# Side-chain changes at the interface of a minibinder and CheD

## The starting design on its target

The starting design is a helical minibinder of 64 residues that rests its second and third helices against a bacterial protein, the probable chemoreceptor glutamine deamidase CheD. All structures and effects on binding described here are computed, not measured.

Target sequence: MKSQEALNISIETKKKVIVEVADMKISNDTNVILMTLALGSCVGLAVYDPVVKVGGMIHYMLPLSAKNIEKSHINPYMFGDTGIPILFRRLYDAGAKKENMRVVMAGGASVLKGVSSDIGNQNITIARRLLWKNQIIICKEDVGGDIPRTLYLDIESGKTWFSHNGTVFEL

Starting binder sequence: MSEELRDFVRYVERQIESWSEYARRRVRIFLEVFIQQFEDAGDDEELRALLKHEFRQILAQYAQ

Co-folded model of the target and the binder:
Amino acid sequence: MKSQEALNISIETKKKVIVEVADMKISNDTNVILMTLALGSCVGLAVYDPVVKVGGMIHYMLPLSAKNIEKSHINPYMFGDTGIPILFRRLYDAGAKKENMRVVMAGGASVLKGVSSDIGNQNITIARRLLWKNQIIICKEDVGGDIPRTLYLDIESGKTWFSHNGTVFEL
Amino acid sequence: MSEELRDFVRYVERQIESWSEYARRRVRIFLEVFIQQFEDAGDDEELRALLKHEFRQILAQYAQ
């Protein structure tokens, strides 16, 4: 109870830093919570190295850049195949190490009733494929289905969670 | 460009008209990719509806 009450107060006073759609951010500021909103078919990755307390988050819209090469040069974070490698490069440049990193994925839903779509599934797949190819394990996932999610990463603790309709789910 | 797509593009341009130059530039890049996805969807009504829905969610993030 005491640790949960202290955590709630700490979260309420921390700086919320929004990772916009098609954007990526890195932080080592223990007063920061990285967050990204409204993961429908989009996917969010939260990555954290607890040894150096460096975290990063990306919110990408589409799995592959091939049909949009020009746009991927302008904004590589729109696409999983171009944005995810840059996220990890930035984490390594900030001192993170592959063997220490915890990776969490959320999103990839189909949130419109009566609509089926491969976009969300393809976004999940590109992350799994790239990380598997690089021998990086995704520690926790909450993906697919029909709910939108807001993903959070607390830089101080490395805790990750998502919210949907005001309810919090730990990852 | 279909009438449906033109209507949606006009709707987006109206929504962002008063936004910052930064926000308008980002949304217009997203809109260019959306147009391609929408045209590639062809007669898949469900996919077209999903694409529009997801784009509205993007706009809602900037309206805050």

On helix 2, binder R26 forms a salt bridge with target E20 and hydrogen bonds to the backbone of target V21 and A22. Binder F30 lies against target V21, A22, M61 and M78, while binder I29, E32 and V33 gather around target K71. Farther along, binder Q37 meets target L62, and binder D40 pairs with target K67.

On helix 3, binder E46, L50 and H53 face the target loop carrying L112 and V115. Binder E54 hydrogen bonds to target S41, binder I58 touches target V21, and binder Y62 hydrogen bonds to target E20. Each variant is compared with its parent sequence, the best design up to that point.

## Around target E20, V21 and L112

Changing R to K at position 26 is expected to hurt. The arginine engages target E20 and the backbone of V21 and A22 together, whereas the lysine variant cannot be placed reliably. Lysine keeps the charge, but its single amino group is probably a poor substitute for a guanidinium group that donates hydrogen bonds across a wider span.

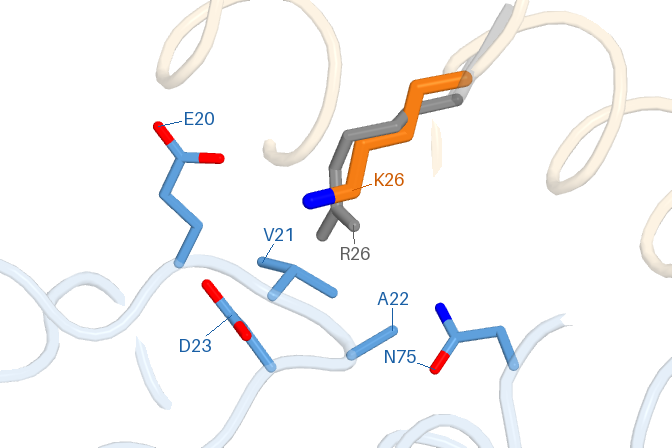
R to K at position 26, with the old side chain in gray, the new one in orange, and target E20, V21, A22, D23 and N75 in blue. The close-ups each come from a single predicted structure, whose polar contacts are dashed; a bond that most other predictions lack is treated as absent in the text.

A variant combining H to F at position 53 with Y to M at position 62 comes out level with the parent sequence, which is retained. Binder F53 adds target V111 to the existing contact with L112. Binder M62 gives up the hydrogen bond to target E20 and lies against V21. The changes may be individually neutral or may offset each other.

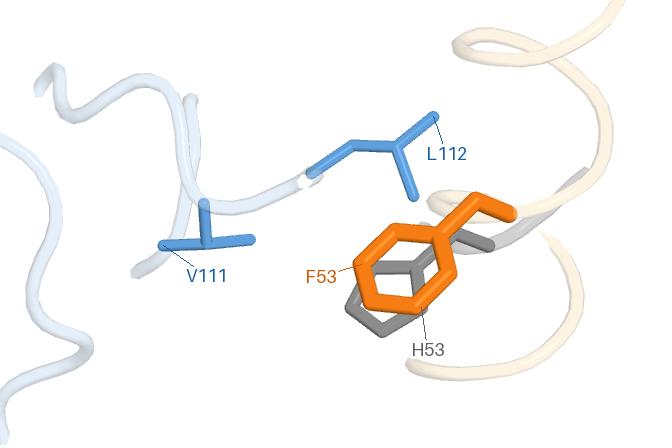
H to F at position 53, beside target V111 and L112.

## The target helices near K71

With I to L at position 29, the modelled interface improves greatly. Isoleucine reaches only target K71, while leucine also reaches I74 and M78. The two side chains are the same size, but leucine branches farther from the backbone, which probably fits this nonpolar patch better. L29 is carried forward in the parent sequence.

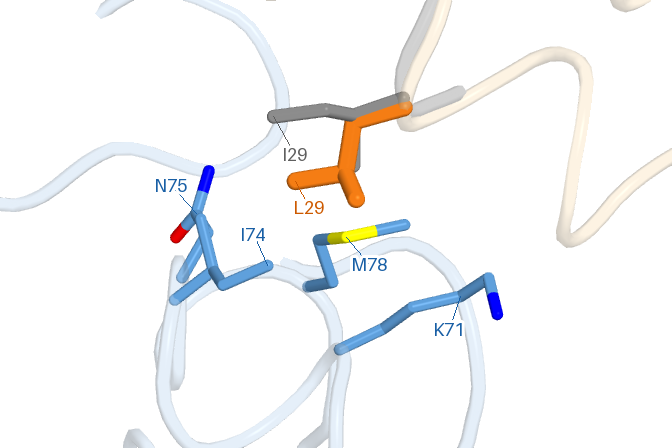
I to L at position 29, with target K71, I74, N75 and M78.

## The target loops near V115 and N68

For L to E at position 50, the predicted effect is strongly negative. In the parent sequence, the leucine covers target L112, V115 and S117. Glutamate keeps only S117, to which it also hydrogen bonds. Binder L51 gains contact with target I119, and binder H53 with target V111, but in this setting the gains apparently do not repay the lost nonpolar packing.

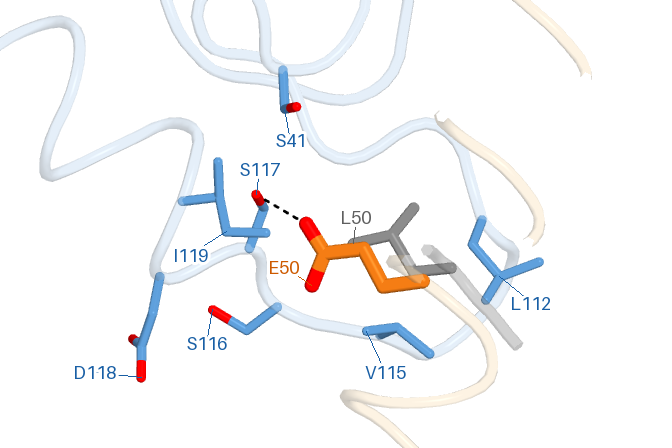
L to E at position 50, with target S41, L112 and the stretch from V115 to I119.

Changing Q to H at position 37 puts the variant far behind in the prediction. The glutamine rests on target L62, and the histidine variant yields no dependable binding arrangement. There are therefore no new contacts from which to explain the loss.

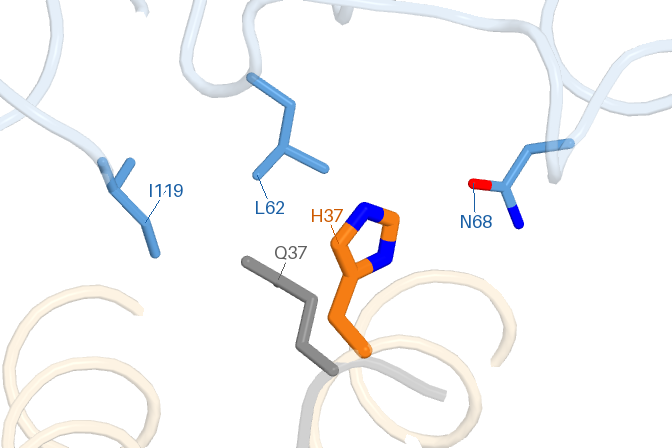
Q to H at position 37, near target L62, N68 and I119.

The variant with Q to E at position 36 is expected to be a stronger binder. Glutamine has no consistent partner in the parent sequence, whereas glutamate forms a salt bridge with target K71. An added negative charge plausibly suits this lysine-bearing surface, even though binder V33 loses contact with target N68. E36 joins L29 in the parent sequence.

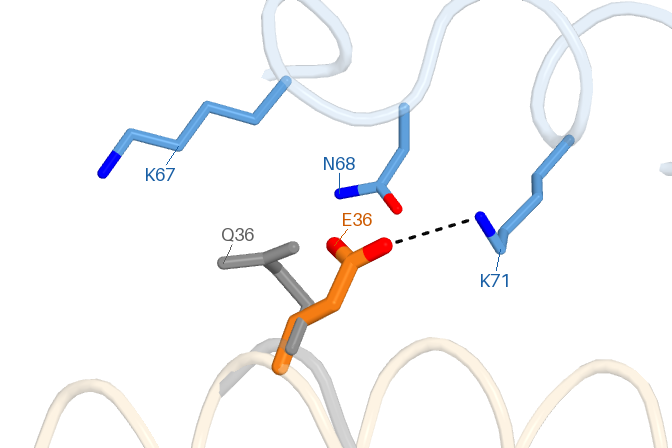
Q to E at position 36, with target K67, N68 and K71.

Pairing L to E at position 50 with E to L at position 54 is expected to help. Position 54 leaves its hydrogen bonds with target S41 and lies against target L62 and I119. Binder E50 loses target V115, but keeps L112, touches D118 and I119, and hydrogen bonds to the I119 backbone, despite the like charge of D118 nearby. Elsewhere, binder Y22 gains contact with target E20 and binder V33 with target N68 and F79, while binder H53 loses target L112.

Because E50 alone is strongly unfavorable in the earlier parent sequence, L54 probably allows an arrangement that accommodates it, although L54 is not tested alone. Both changes are carried forward.

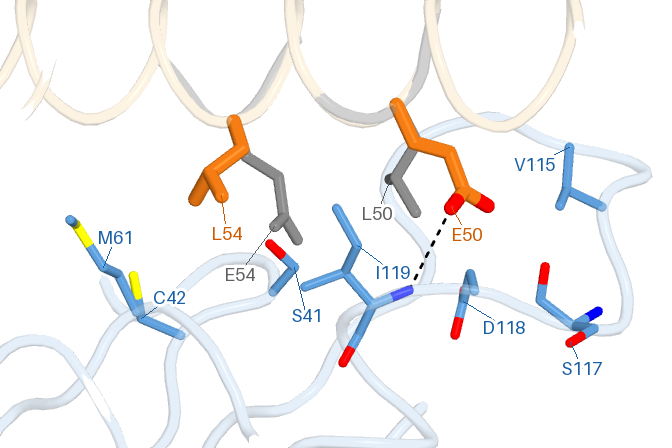
L to E at position 50 and E to L at position 54, with the old binder laid onto the new pose near target S41, C42, M61, V115, S117, D118 and I119.

## Helix 2 along target E20, V21 and L62

With R to K at position 26 and Q to H at position 37 together, the modelled interface deteriorates. Binder H37 preserves the glutamine's contact with target L62 and its hydrogen bond to N68, so histidine can be accommodated in this background. Binder K26 holds target E20 and the V21 backbone but misses the A22 backbone. Binder Y22, F30 and E50 also lose packing against target E20, V21 and D118, respectively. The missing hydrogen bond fits a preference for arginine, though the cost cannot be divided between the changes.

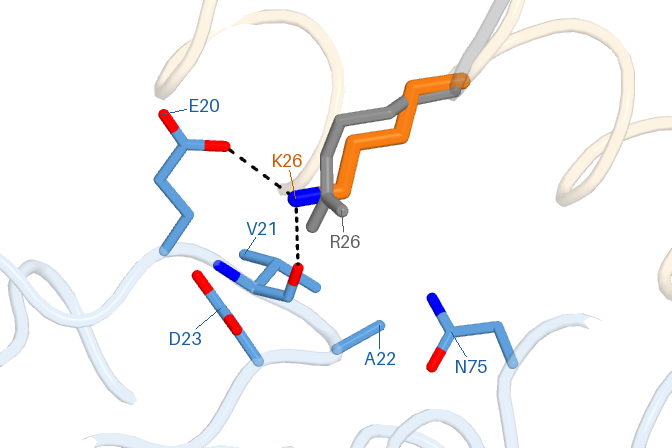
R to K at position 26, with target E20, V21, A22, D23 and N75.

Changing Y to F at position 22 has a negative predicted effect. Tyrosine both touches and hydrogen bonds to target E20, while phenylalanine finds no lasting partner, and binder L54 loses target L62. The hydroxyl probably holds the ring against this acidic residue.

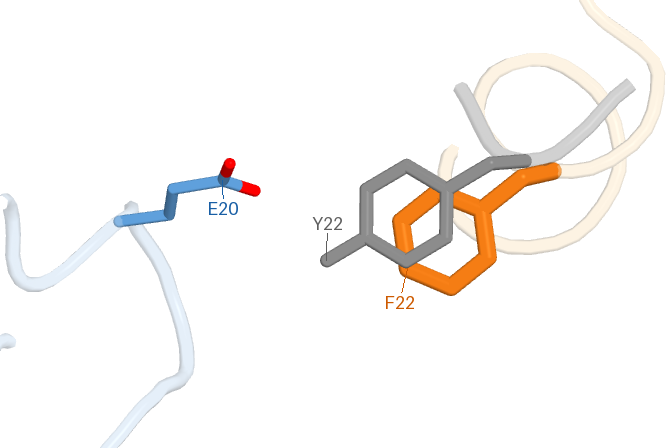
Y to F at position 22, beside target E20.

The variant carrying F to K at position 30 and E to L at position 46 is expected to be a much weaker binder. Its placement on the target is uncertain. In the parent sequence, binder F30 sits among target V21, A22, M61 and M78, while binder E46 only grazes target V115. Putting a charge into the nonpolar site is the likelier cause, but neither change is isolated.

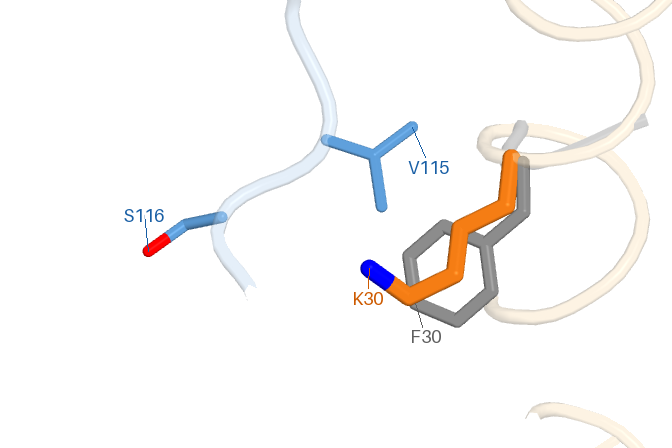
F to K at position 30, with the old binder laid onto the new pose and target V115 and S116 drawn.

Combining Y to R at position 22 with F to L at position 34 leaves the prediction essentially unchanged. Arginine replaces the tyrosine's contacts to target E20 with a salt bridge. Neither residue at position 34 engages the target consistently, and the pair is not adopted.

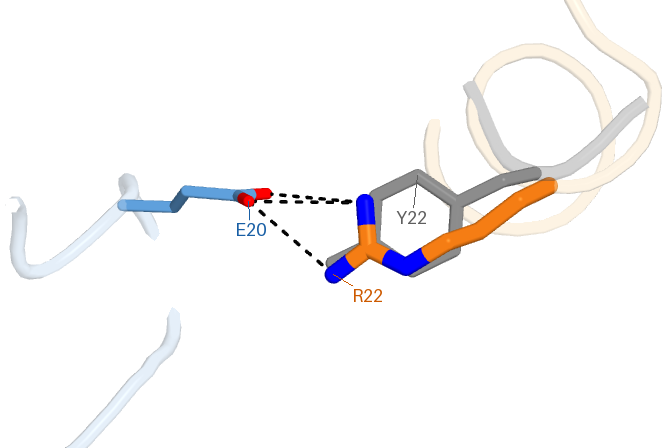
Y to R at position 22, facing target E20.

On its own, Y to R at position 22 is also neutral in the prediction. The salt bridge to target E20 forms again, binder H53 gains target L112, and binder Q61 loses its packing against target A38. Taken with the phenylalanine variant, this suggests that position 22 needs a polar partner for E20, whether charged or not. The parent sequence keeps Y22.

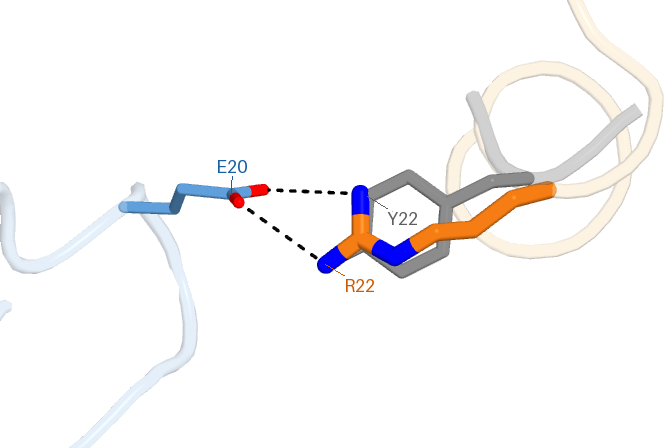
Y to R at position 22, with target E20 drawn.

Changing Q to N at position 37 makes no clear difference to predicted binding. The shorter amide retains the hydrogen bond to target N68 but no longer reaches L62. That packing seems dispensable in this background, and Q37 stays.

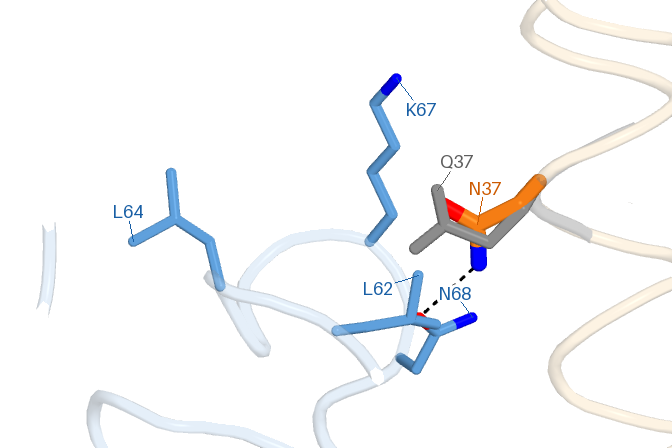
Q to N at position 37, among target L62, L64, K67 and N68.

## Helix 3 along target V21 and the L112 loop

For I to F at position 58, the modelled interface holds about steady. Both side chains lie against target V21 and M61. Binder H53 gains target L112, binder L54 gains target M61, and binder Q61 hydrogen bonds to the target V21 backbone. However, binder F30 loses target V21 and A22, and binder E50 loses target D118. The larger ring appears to redistribute contacts without net benefit and is not kept.

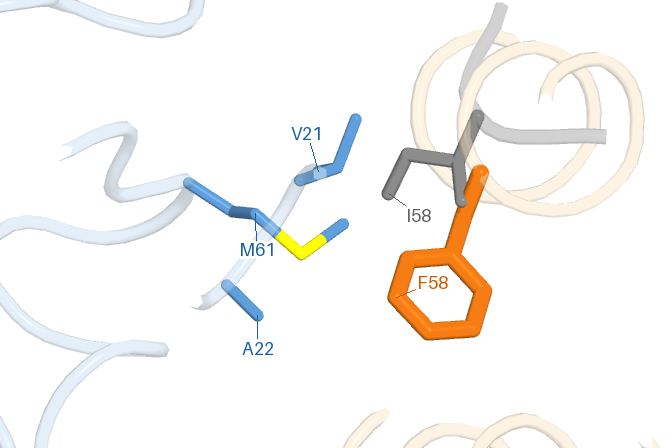
I to F at position 58, with target V21, A22 and M61.

Changing E to N at position 46 is expected neither to help nor to hurt. Asparagine makes fuller contact with target V115 than glutamate does, while binder I58 and Q61 lose packing against target M61 and A38, respectively. These shifts may cancel, and the parent sequence stands.

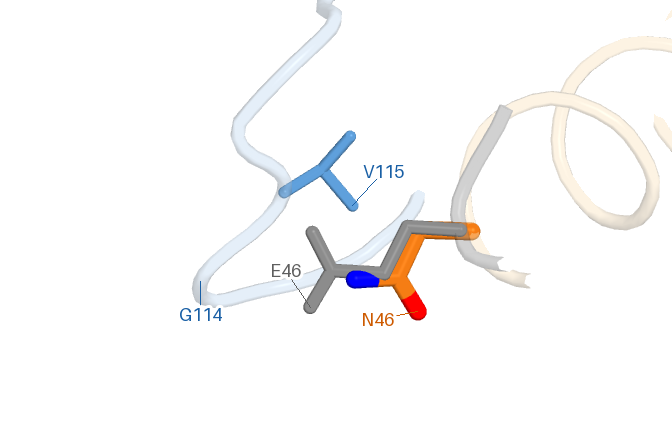
E to N at position 46, beside target G114 and V115.

With H to F at position 53 and I to K at position 58, the modelled interface deteriorates sharply. In the parent sequence, binder H53 touches target V111 and binder I58 lies on target V21 and M61, but the variant has no reliable placement. Since F53 is tolerated in an earlier pair, and position 58 accepts another nonpolar residue, the lysine's charge is the more probable cause.

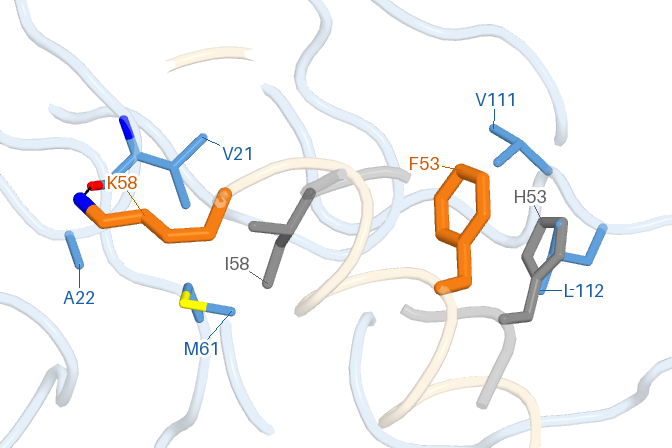
I to K at position 58 and H to F at position 53, with target V21, A22, M61, V111 and L112.

The variant with A to I at position 49 ties with the parent sequence in the prediction and is set aside. Either residue merely brushes target L112, suggesting that this position is too peripheral for the added bulk to matter.

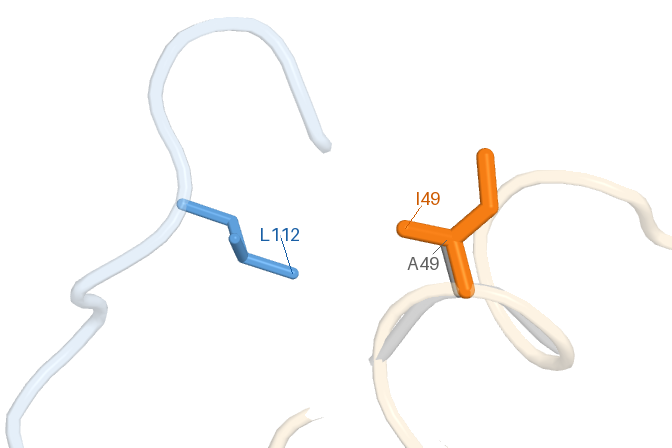
A to I at position 49, near target L112.

## The patch formed by target K71, I74 and M78

Changing L to D at position 29 leaves the variant behind in the prediction. Aspartate forms a salt bridge with target K71 but gives up the leucine's packing against K71, I74 and M78. Binder E36 loses its own bridge to K71, and binder R26 and Q61 lose hydrogen bonds to the backbone of target A22 and A38, respectively. The new charge pair thus seems to replace an existing one at the expense of nonpolar contact.

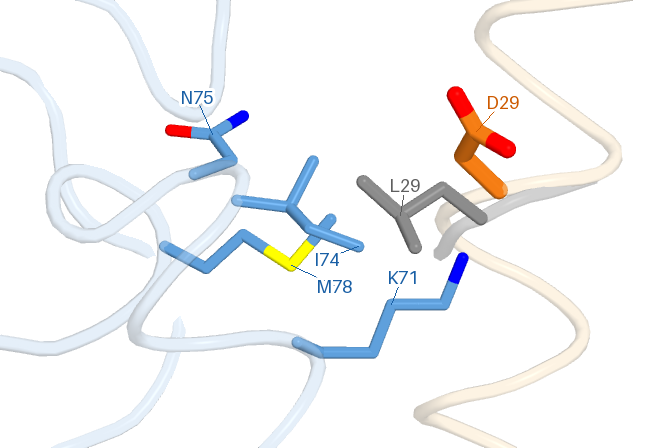
L to D at position 29, with target K71, I74, N75 and M78.

## The interface as a whole

The best design carries I to L at position 29, Q to E at position 36, L to E at position 50 and E to L at position 54. It comes out far ahead of the starting design in the prediction, and its interface is modelled with confidence.

Final binder sequence: MSEELRDFVRYVERQIESWSEYARRRVRLFLEVFIEQFEDAGDDEELRAELKHLFRQILAQYAQ

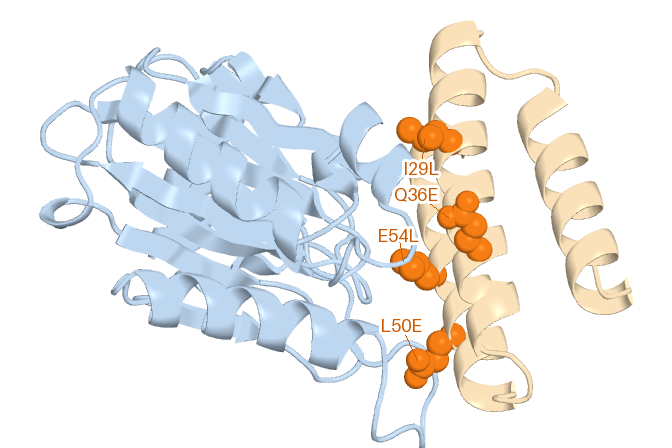
The whole final complex, with the target in pale blue, the binder in pale orange and the side chains that differ from the start as orange spheres.

The predictions favor a nonpolar center shared between two binder helices: leucine at 29 against target I74 and M78, phenylalanine at 30 and isoleucine or phenylalanine at 58 against target V21 and M61, and leucine at 54 against target L62 and I119. Around it, they favor arginine at 26 for target E20 and the adjoining backbone, tyrosine or arginine at 22 for the same glutamate, glutamate at 36 for target K71, and an amide at 37 for target N68. Glutamate at 50 is favored only alongside leucine at 54, so the two are best treated as a pair.

Binder positions 34, 46 and 49 tolerate some substitution with no predicted gain. The predictions argue against aspartate at 29, lysine at 26, histidine at 37 and phenylalanine at 22. On the less direct evidence of paired changes, they also disfavor lysine at the nonpolar positions 30 and 58.